The target is a CdiI immunity protein domain-containing protein from Xanthomonadaceae, possibly one domain of a longer chain: MDHRAAILAKLASFDEPTAPLIDELRSMGWDWTGEPLLVLTAEHFLTVMDRFLSGRLTADQVEEWAENLEQREDVGFASGKEELLDEMLFFLANPSINYGITQESVSRLRQRLLEG
The starting binder is a nanobody of 124 residues: QVQLQQSGGGLVQAGGSLRLSCAASGRTFSIKVMGWFRQAPGKEREFVGGIRRIDGSTTYADSVRGRFTISRDDAKATVYLQMNSLKPEDTAVYYCATPEYGLGGSNPSAYDIWGQGTQVTVSS

This is the structural model for those sequences.
């Protein structure tokens, strides 16, 4: 259990290659616990957004980060920000059907996150 | 918000089959898991099975394993419960449910959004 949570935390921090981490998650069965194993916070999003805005991440990398975490039942959101963060994750994971990942769009999302 | 609309159900002979549908509307991207529950008269709601959004994997209560199958159609935002080899003890009101945020699990209290319920009656 702590191993799955550790892998999810590494996906959230986005500091190492993700393909091996995803492969490990796929090899694990569904652990029906009722509690999230990773809670995404505003800080997780701000860190990735700041790396994008400074040119340290590409749009494709931000999309990858979001895709790895989206649709997962074992990933939750910080109390009081659930709707906002769930929507932001959806936006970043699906730029082709939403606003693209650009300097302008990420700056707007960042501002929403800081004000909210 | 998410709404769940159920369909299917009815009266069927023991040994028969039935398929229930649970169609989601609204903010359907927020649905990460769908659970199926049932409630027989005078009993508490019990877990039947569930399906994960991320990979479509399923889990089932022991009492229905091998007889019931959960599937989905992502284009229609619909989850199905295929019930085969039905027995009189399967008679119940069946519910689909999803947590607003979180894993779900087998405990009904973990689920916030519920379908309206569908009666299934299995005659001997």
């Amino acid at each position: 259990m702590d191993h799955r949570a550790a892998i999810l935390a590494k996906l959230a921090s986005f500091d190492e290659p993700t393909a091996p981490l995803i492969d490990e998650l796929r090899s694990m069965g569904w652990d029906w616990t009722g509690e999230p194993l990773l809670v995404l916070t505003a800080e997780h999003f701000l860190t990735v957004m700041d790396r994008f805005l400074s040119g340290r991440l590409t749009a494709d990398q931000v999309e990858e980060w979001a895709e790895n975490l989206e649709q997962r039942e074992d990933v939750g959101f910080a109390s009081g920000k659930e709707e906002l963060l769930d929507e932001m994750l959806f936006f970043l994971a699906n730029p082709s059907i939403n606003y693209g990942i650009t300097q302008e769009s990420v700056s707007r999302l960042r501002q929403r996150l800081l004000e909210g | 918000q998410v709404q769940l609309q159920q369909s299917g159900g009815g009266l069927v002979q023991a040994g028969g089959s039935l398929r229930l549908s649970c169609a989601a509307s609204g903010r359907t991207f927020s649905i990460k898991v769908m659970g199926w529950f049932r409630q027989a008269p005078g009993k508490e709601r019990e877990f039947v099975g569930g399906i994960r959004r991320i990979d479509g994997s399923t889990t089932y209560a022991d009492s229905v394993r091998g007889r019931f199958t959960i599937s989905r159609d992502d284009a229609k935002a619909t989850v199905y419960l295929q019930m085969n080899s039905l027995k009189p003890e399967d008679t119940a009101v069946y519910y689909c449910a999803t947590p607003e945020y979180g894993l779900g699990g087998s405990n009904p209290s973990a689920y916030d959004i519920w379908g309206q319920g569908t009666q299934v009656t299995v005659s001997s």

The site of interest on the target combines two kinds of surface. Its loops hold two tryptophans, W30 and W32, then G34, E35 and P36, and further along E70, Q71, R72, E73 and D74. Beside them, a helix presents E82, E83, D86, E87 and F90. It is a strongly acidic patch with aromatic and greasy spots. Binder residues are counted straight along the chain, not by an antibody scheme. Structures and outcomes here are all computed; nothing has been measured in a laboratory. For the starting binder, the model cannot settle on a reliable placement against the target, so its contacts are unknown.

What happens when the first two binding loops change together, with R27H and F29W in CDR1 and I54N in CDR2? Predicted binding is weaker, so the starting design stays the template. The replacements trim a positive charge, enlarge an aromatic ring and swap a greasy side chain for a polar one. With no dependable placement before or after, contacts cannot explain the loss.

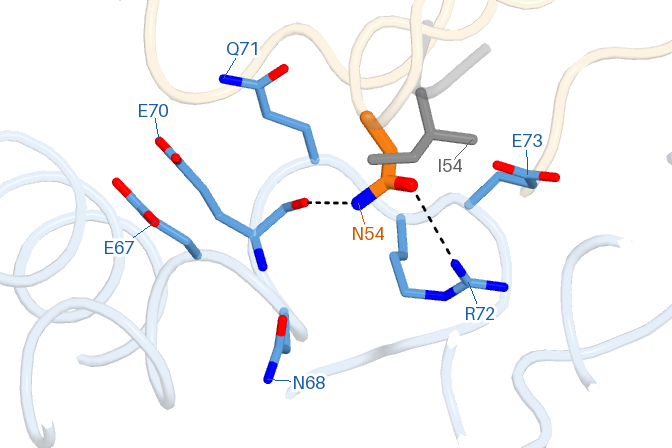
I54N in close-up, with the old side chain in gray, the new one in orange and target residues including E70, Q71, R72 and E73 in blue. Only one of the repeated predictions is pictured each time, with dashes for its possible hydrogen bonds; the text follows the consensus of the predictions, so the two can differ.

Does more aromatic bulk in CDR3 help? This variant joins G102Y and L103F to S30N in CDR1. The model rates it less likely to bind than the template, which is kept. Two larger rings now sit in the loop, but the placement is still unreliable, and the reason stays open.

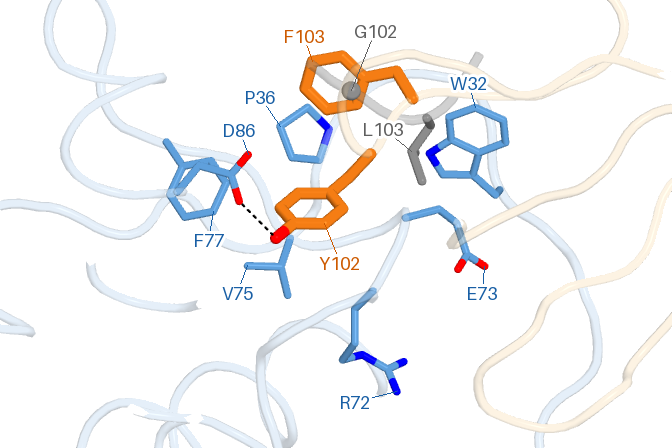
G102Y and L103F, drawn with target residues including W32, P36, E73 and D86.

Could T59F in CDR2 and Y101F in CDR3 do better? One adds a ring; the other only removes a hydroxyl. The pair brings a predicted loss, and the template is unchanged. Again no trustworthy contacts exist to say why.

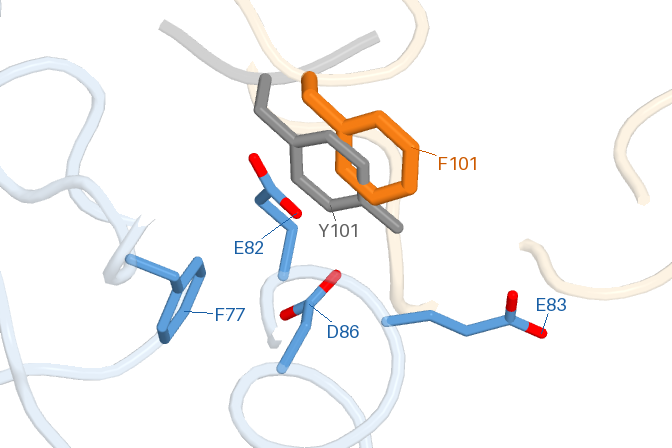
Y101F, drawn with target residues F77, E82, E83 and D86.

What if CDR3 becomes smaller and more polar, through L103S, G105S and S106Q? This variant is predicted to stabilize the complex by a large margin, and it becomes the new template. The model now places the binder with confidence. The side chain of S103 hydrogen-bonds to the backbone of the target's G34 and rests against that residue, while S105 and Q106 hold no lasting contact. A small polar side chain probably suits this tight, polar spot better than leucine, although the three replacements are not separated.

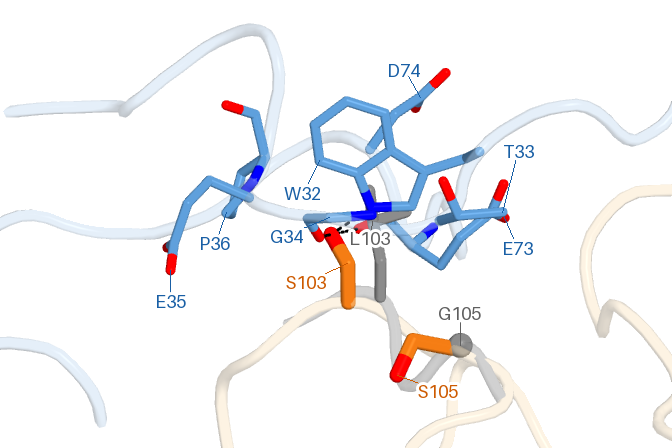
L103S and G105S, drawn with target residues including W32, G34, E35 and E73.

Should the two CDR3 residues without lasting contacts change again, with S105G and Q106H? Yes, by the model: there is a second large predicted gain, and this variant is carried forward as the template. H106 now lies against W32, and G105 makes light contact with W32 and G34. Elsewhere, the backbone of I54 pairs with that of Q71, S57 meets W30, and the backbone of S103 hydrogen-bonds to W32, replacing its earlier bond to G34. An aromatic histidine beside a tryptophan is a plausible contributor, but the pair was tested only together.

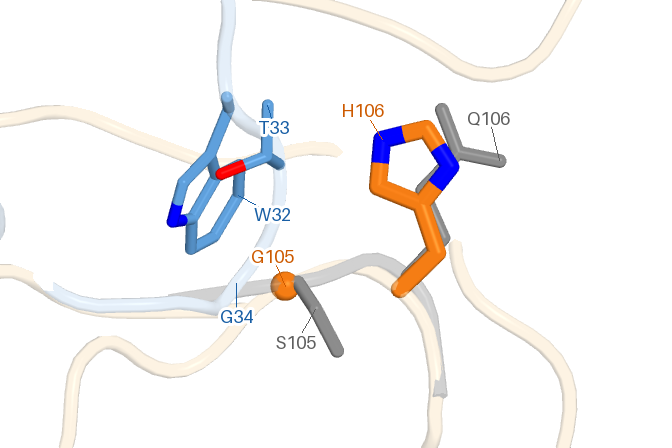
S105G and Q106H, drawn with target residues W32, T33 and G34.

Can methionine stand in for both an aromatic and a charged residue, as F29M in CDR1 and R52M in CDR2? The variant is predicted to destabilize the complex severely, so the template stands. There, F29 covers D86, E87 and F90 on the helix, while R52 lies on W30 and forms salt bridges with E73 and D74, despite having the target's R72 nearby. The variant has no reliable placement. Losing the positive charge at 52 likely hurts beside two acids, though F29M may share the blame.

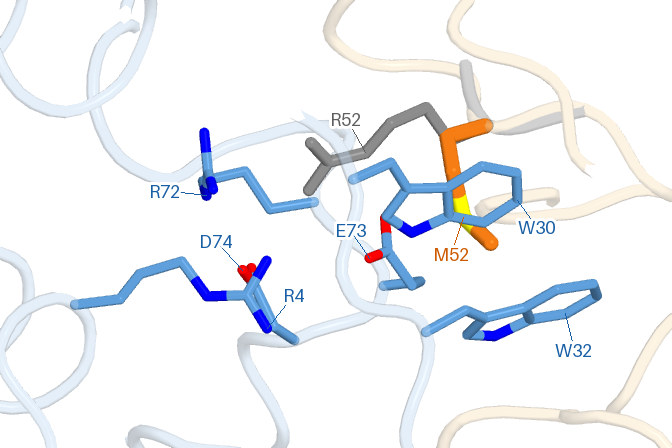
R52M laid onto the earlier design's pose, with target residues including W30, R72, E73 and D74.

How does the interface take F29Y and V33P in CDR1 along with S103H in CDR3? Badly: the model gives a large predicted loss, and the template is retained. In the template, V33 nestles against W30, W32 and E73. S103 touches G34 and E35, its backbone bonds to W32, and its side chain bonds to the backbone of E73. None of this can be placed with confidence in the variant. Histidine is much bulkier than serine, which may be one problem among the three.

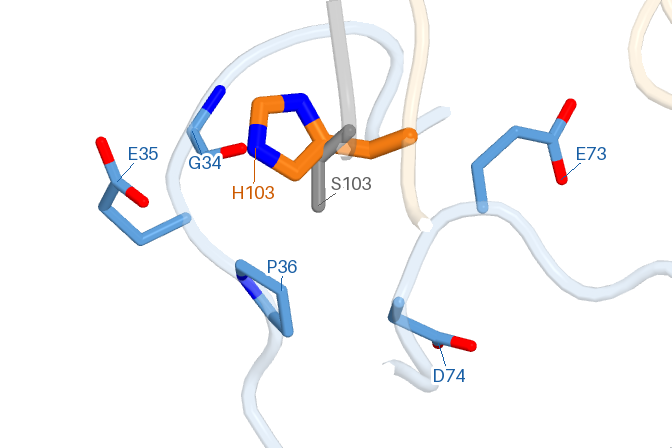
S103H, drawn with target residues G34, E35, P36, E73 and D74.

Is arginine as good as lysine at position 32 in CDR1, when S57G is made in CDR2? Far from it: predicted binding is much weaker, and the template does not change. This time the placement survives, so the differences can be read. K32 touches Q71, R72 and E73 and makes a salt bridge with D86. R32 keeps to Q71 and R72, bonds to the backbone of V75 and gives up D86. G57 has only a faint contact with W30, F29 loses D86 and E87, and R52 loses its salt bridge with D74. The same charge on a longer, differently shaped side chain seems not to be equivalent here, though S57G may contribute.

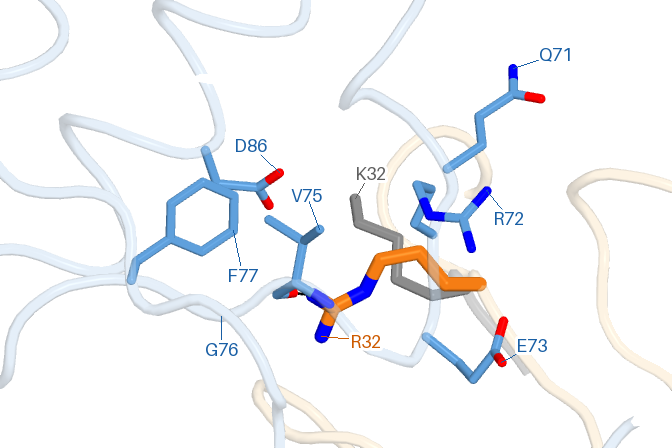
K32R, drawn with target residues including Q71, R72, E73, V75 and D86.

What do two modest changes do, T59S in CDR2 and G105N in CDR3? The complex is predicted to be far less stable, and the template holds. T59 lies across W30 and W32, and G105 lightly touches W32 and G34; the variant has no dependable placement. Serine lacks threonine's methyl group, so it offers less to the tryptophans, but asparagine's added bulk at 105 could matter as much.

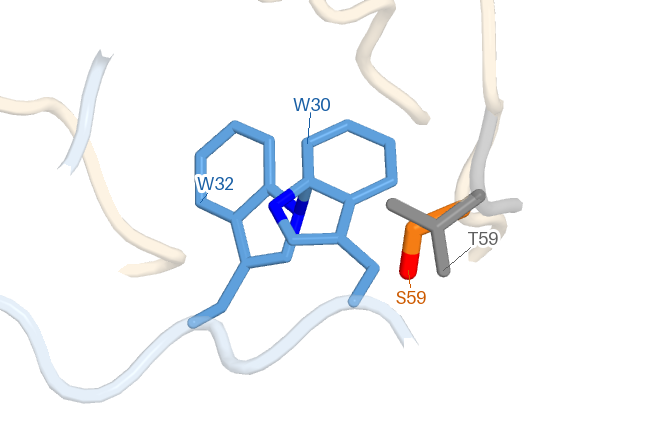
T59S, drawn with target residues W30 and W32.

Would leucines at F29L and R52L work, with Y101D in CDR3? The model says this variant is much less likely to bind, and the template carries on. Y101 normally rests on E82 and E83, F29 on the helix, and R52 beside E73 and D74. All those contacts become uncertain. An aspartate facing two glutamates should be repelled, a likely handicap on top of the other two changes.

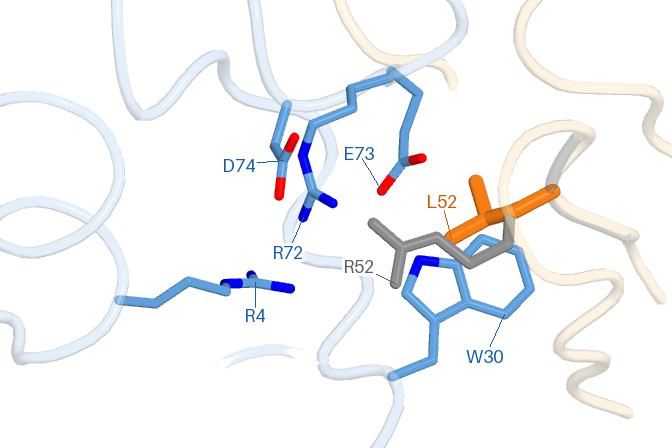
R52L laid onto the earlier design's pose, with target residues including W30, R72, E73 and D74.

Can R27Y in CDR1, S103H and Y111L, the last two in CDR3, be tolerated together? There is a large predicted loss, and the template is untouched. R27 makes only light contact with E83 and E87, S103 has its hydrogen bonds, and Y111 lies against W32. The model can no longer place any of them reliably. Leucine gives W32 no aromatic partner, which may add to the harm.

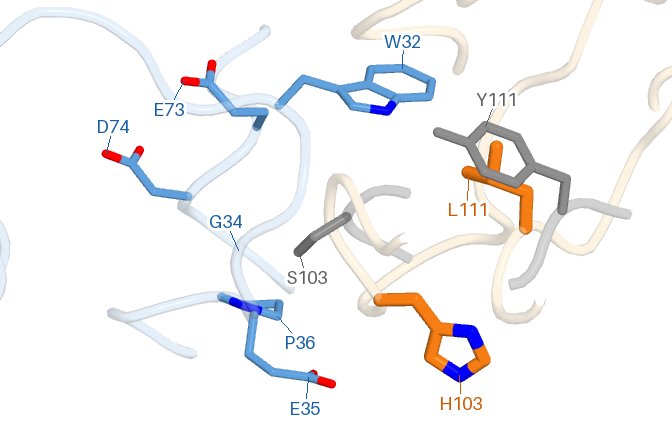
S103H and Y111L, drawn with target residues including W32, G34, E35 and E73.

What about F29S, R52L and G105N at once? Predicted binding is again far weaker, so the template remains in place. The helix contacts of F29, the salt bridges of R52 and the light touches of G105 all lose their confident placement. Serine is too small to cover the surface that phenylalanine covers, a probable but not isolated cause.

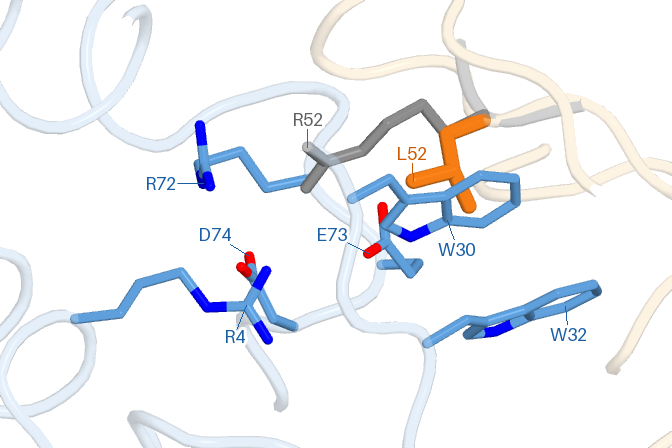
R52L laid onto the earlier design's pose, with target residues including W30, W32, E73 and D74.

If charge is what counts at position 52, does R52K succeed alongside R27Y and S103A? It does not: the variant is predicted to destabilize the complex strongly, and the template is kept. Lysine preserves the positive charge, yet no confident placement remains. Alanine removes the hydroxyl that S103 uses to reach the backbone of E73, which could account for part of the loss; the test cannot say how lysine would fare alone.

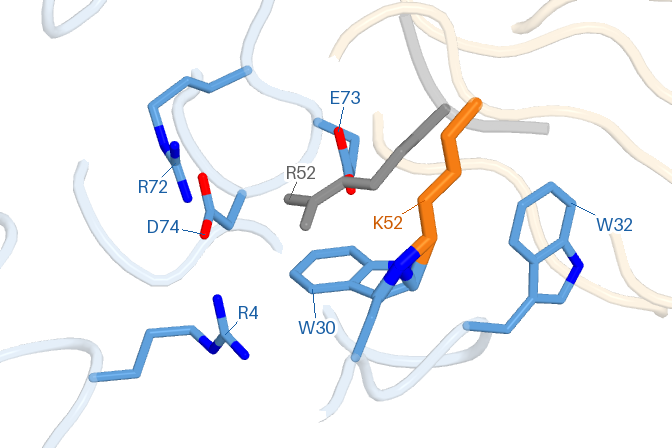
R52K, drawn with target residues including W30, R72, E73 and D74.

Does S103H fare better with two CDR3 changes that sit away from the target, E100R and S109E? By the model, it is far less likely to bind than the template, which continues. The placement holds. Neither 100 nor 109 has a lasting contact before or after, whereas H103 rests on G34 and P36 without the hydrogen bonds serine made. The backbone pairing between I54 and Q71 also goes. Losing serine's bonds is the most visible explanation, not a proven one.

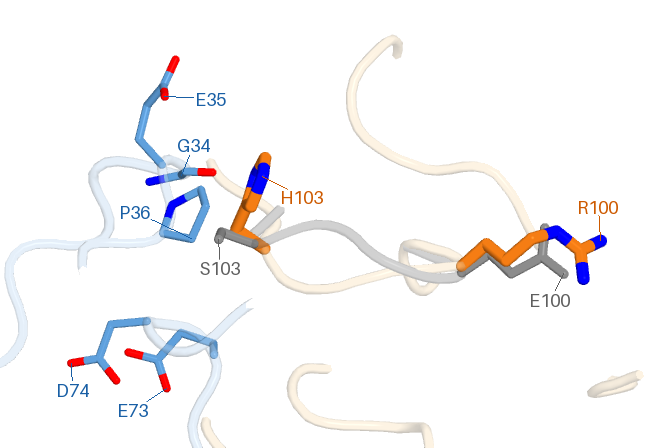
E100R and S103H, drawn with target residues G34, E35, P36, E73 and D74.

Can V33I, R52S and G104P reshape all three loops? The outcome is a steep predicted loss, with no change of template. V33 had sat against both tryptophans and E73, R52 had bridged two acids, and G104 had brushed W32 and G34. These contacts are no longer placed with confidence. Serine carries no charge to offer E73 and D74, while proline's stiffness may also disturb CDR3.

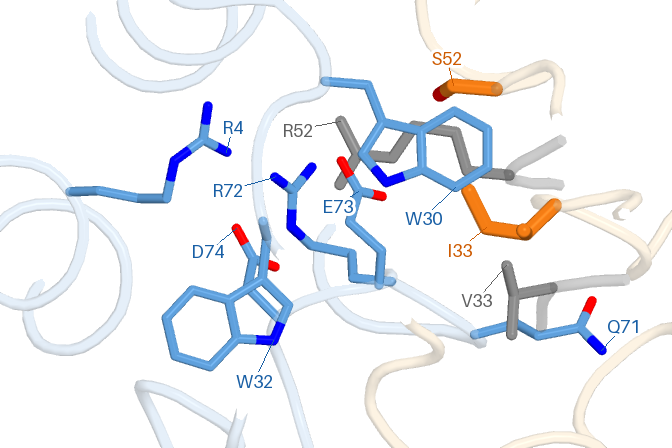
V33I and R52S, drawn with target residues including W30, W32, E73 and D74.

Finally, do K32R and V33A, neighbors in CDR1, make a workable pair? They are predicted to weaken binding greatly, and the template stays. The contacts of K32 with Q71, R72, E73 and D86, and those of V33 with W30, W32 and E73, all become unreliable. Alanine leaves less surface to meet the tryptophans, a reasonable partial cause.

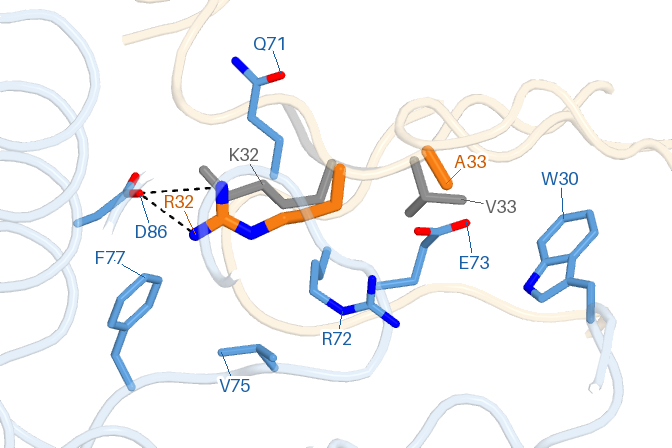
K32R and V33A, drawn with target residues including W30, Q71, E73 and D86.

The best design overall is therefore the variant that introduced S105G and Q106H. Compared with the start, it differs only by L103S and S106H, because position 105 has returned to glycine: QVQLQQSGGGLVQAGGSLRLSCAASGRTFSIKVMGWFRQAPGKEREFVGGIRRIDGSTTYADSVRGRFTISRDDAKATVYLQMNSLKPEDTAVYYCATPEYGSGGHNPSAYDIWGQGTQVTVSS

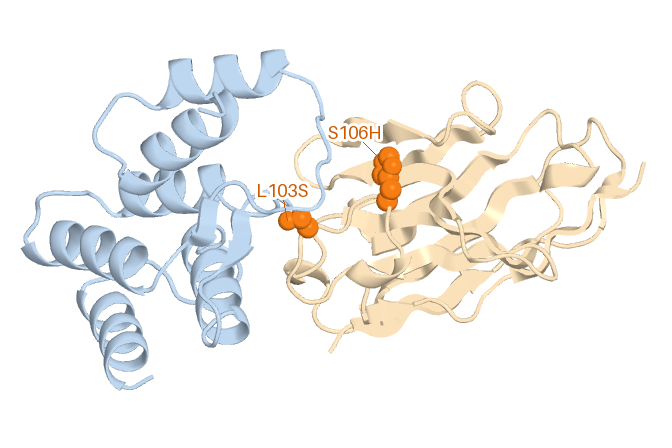
The whole final complex, with the target in pale blue, the binder in pale orange and the side chains that differ from the start as orange spheres.

What does this target want from a binder? The predictions favor positive charge against its acids: R52 beside E73 and D74, and K32 beside D86. Charge alone may not suffice, since K32R and R52K both appear in losing variants. They also favor a snug cover over W30 and W32, made by V33, T59, H106 and Y111, with F47 from the framework. On the helix, F29 and Y101 supply aromatic surface. Position 103 favors a small side chain that can hydrogen-bond; leucine, phenylalanine, histidine and alanine all appear in weaker designs. Glycine looks best at 105, where asparagine twice accompanies a loss. The things to avoid are acids facing E82 and E83, uncharged side chains at 52, and bulk at 103. Every variant combined replacements, so these remain working preferences, best tested one at a time.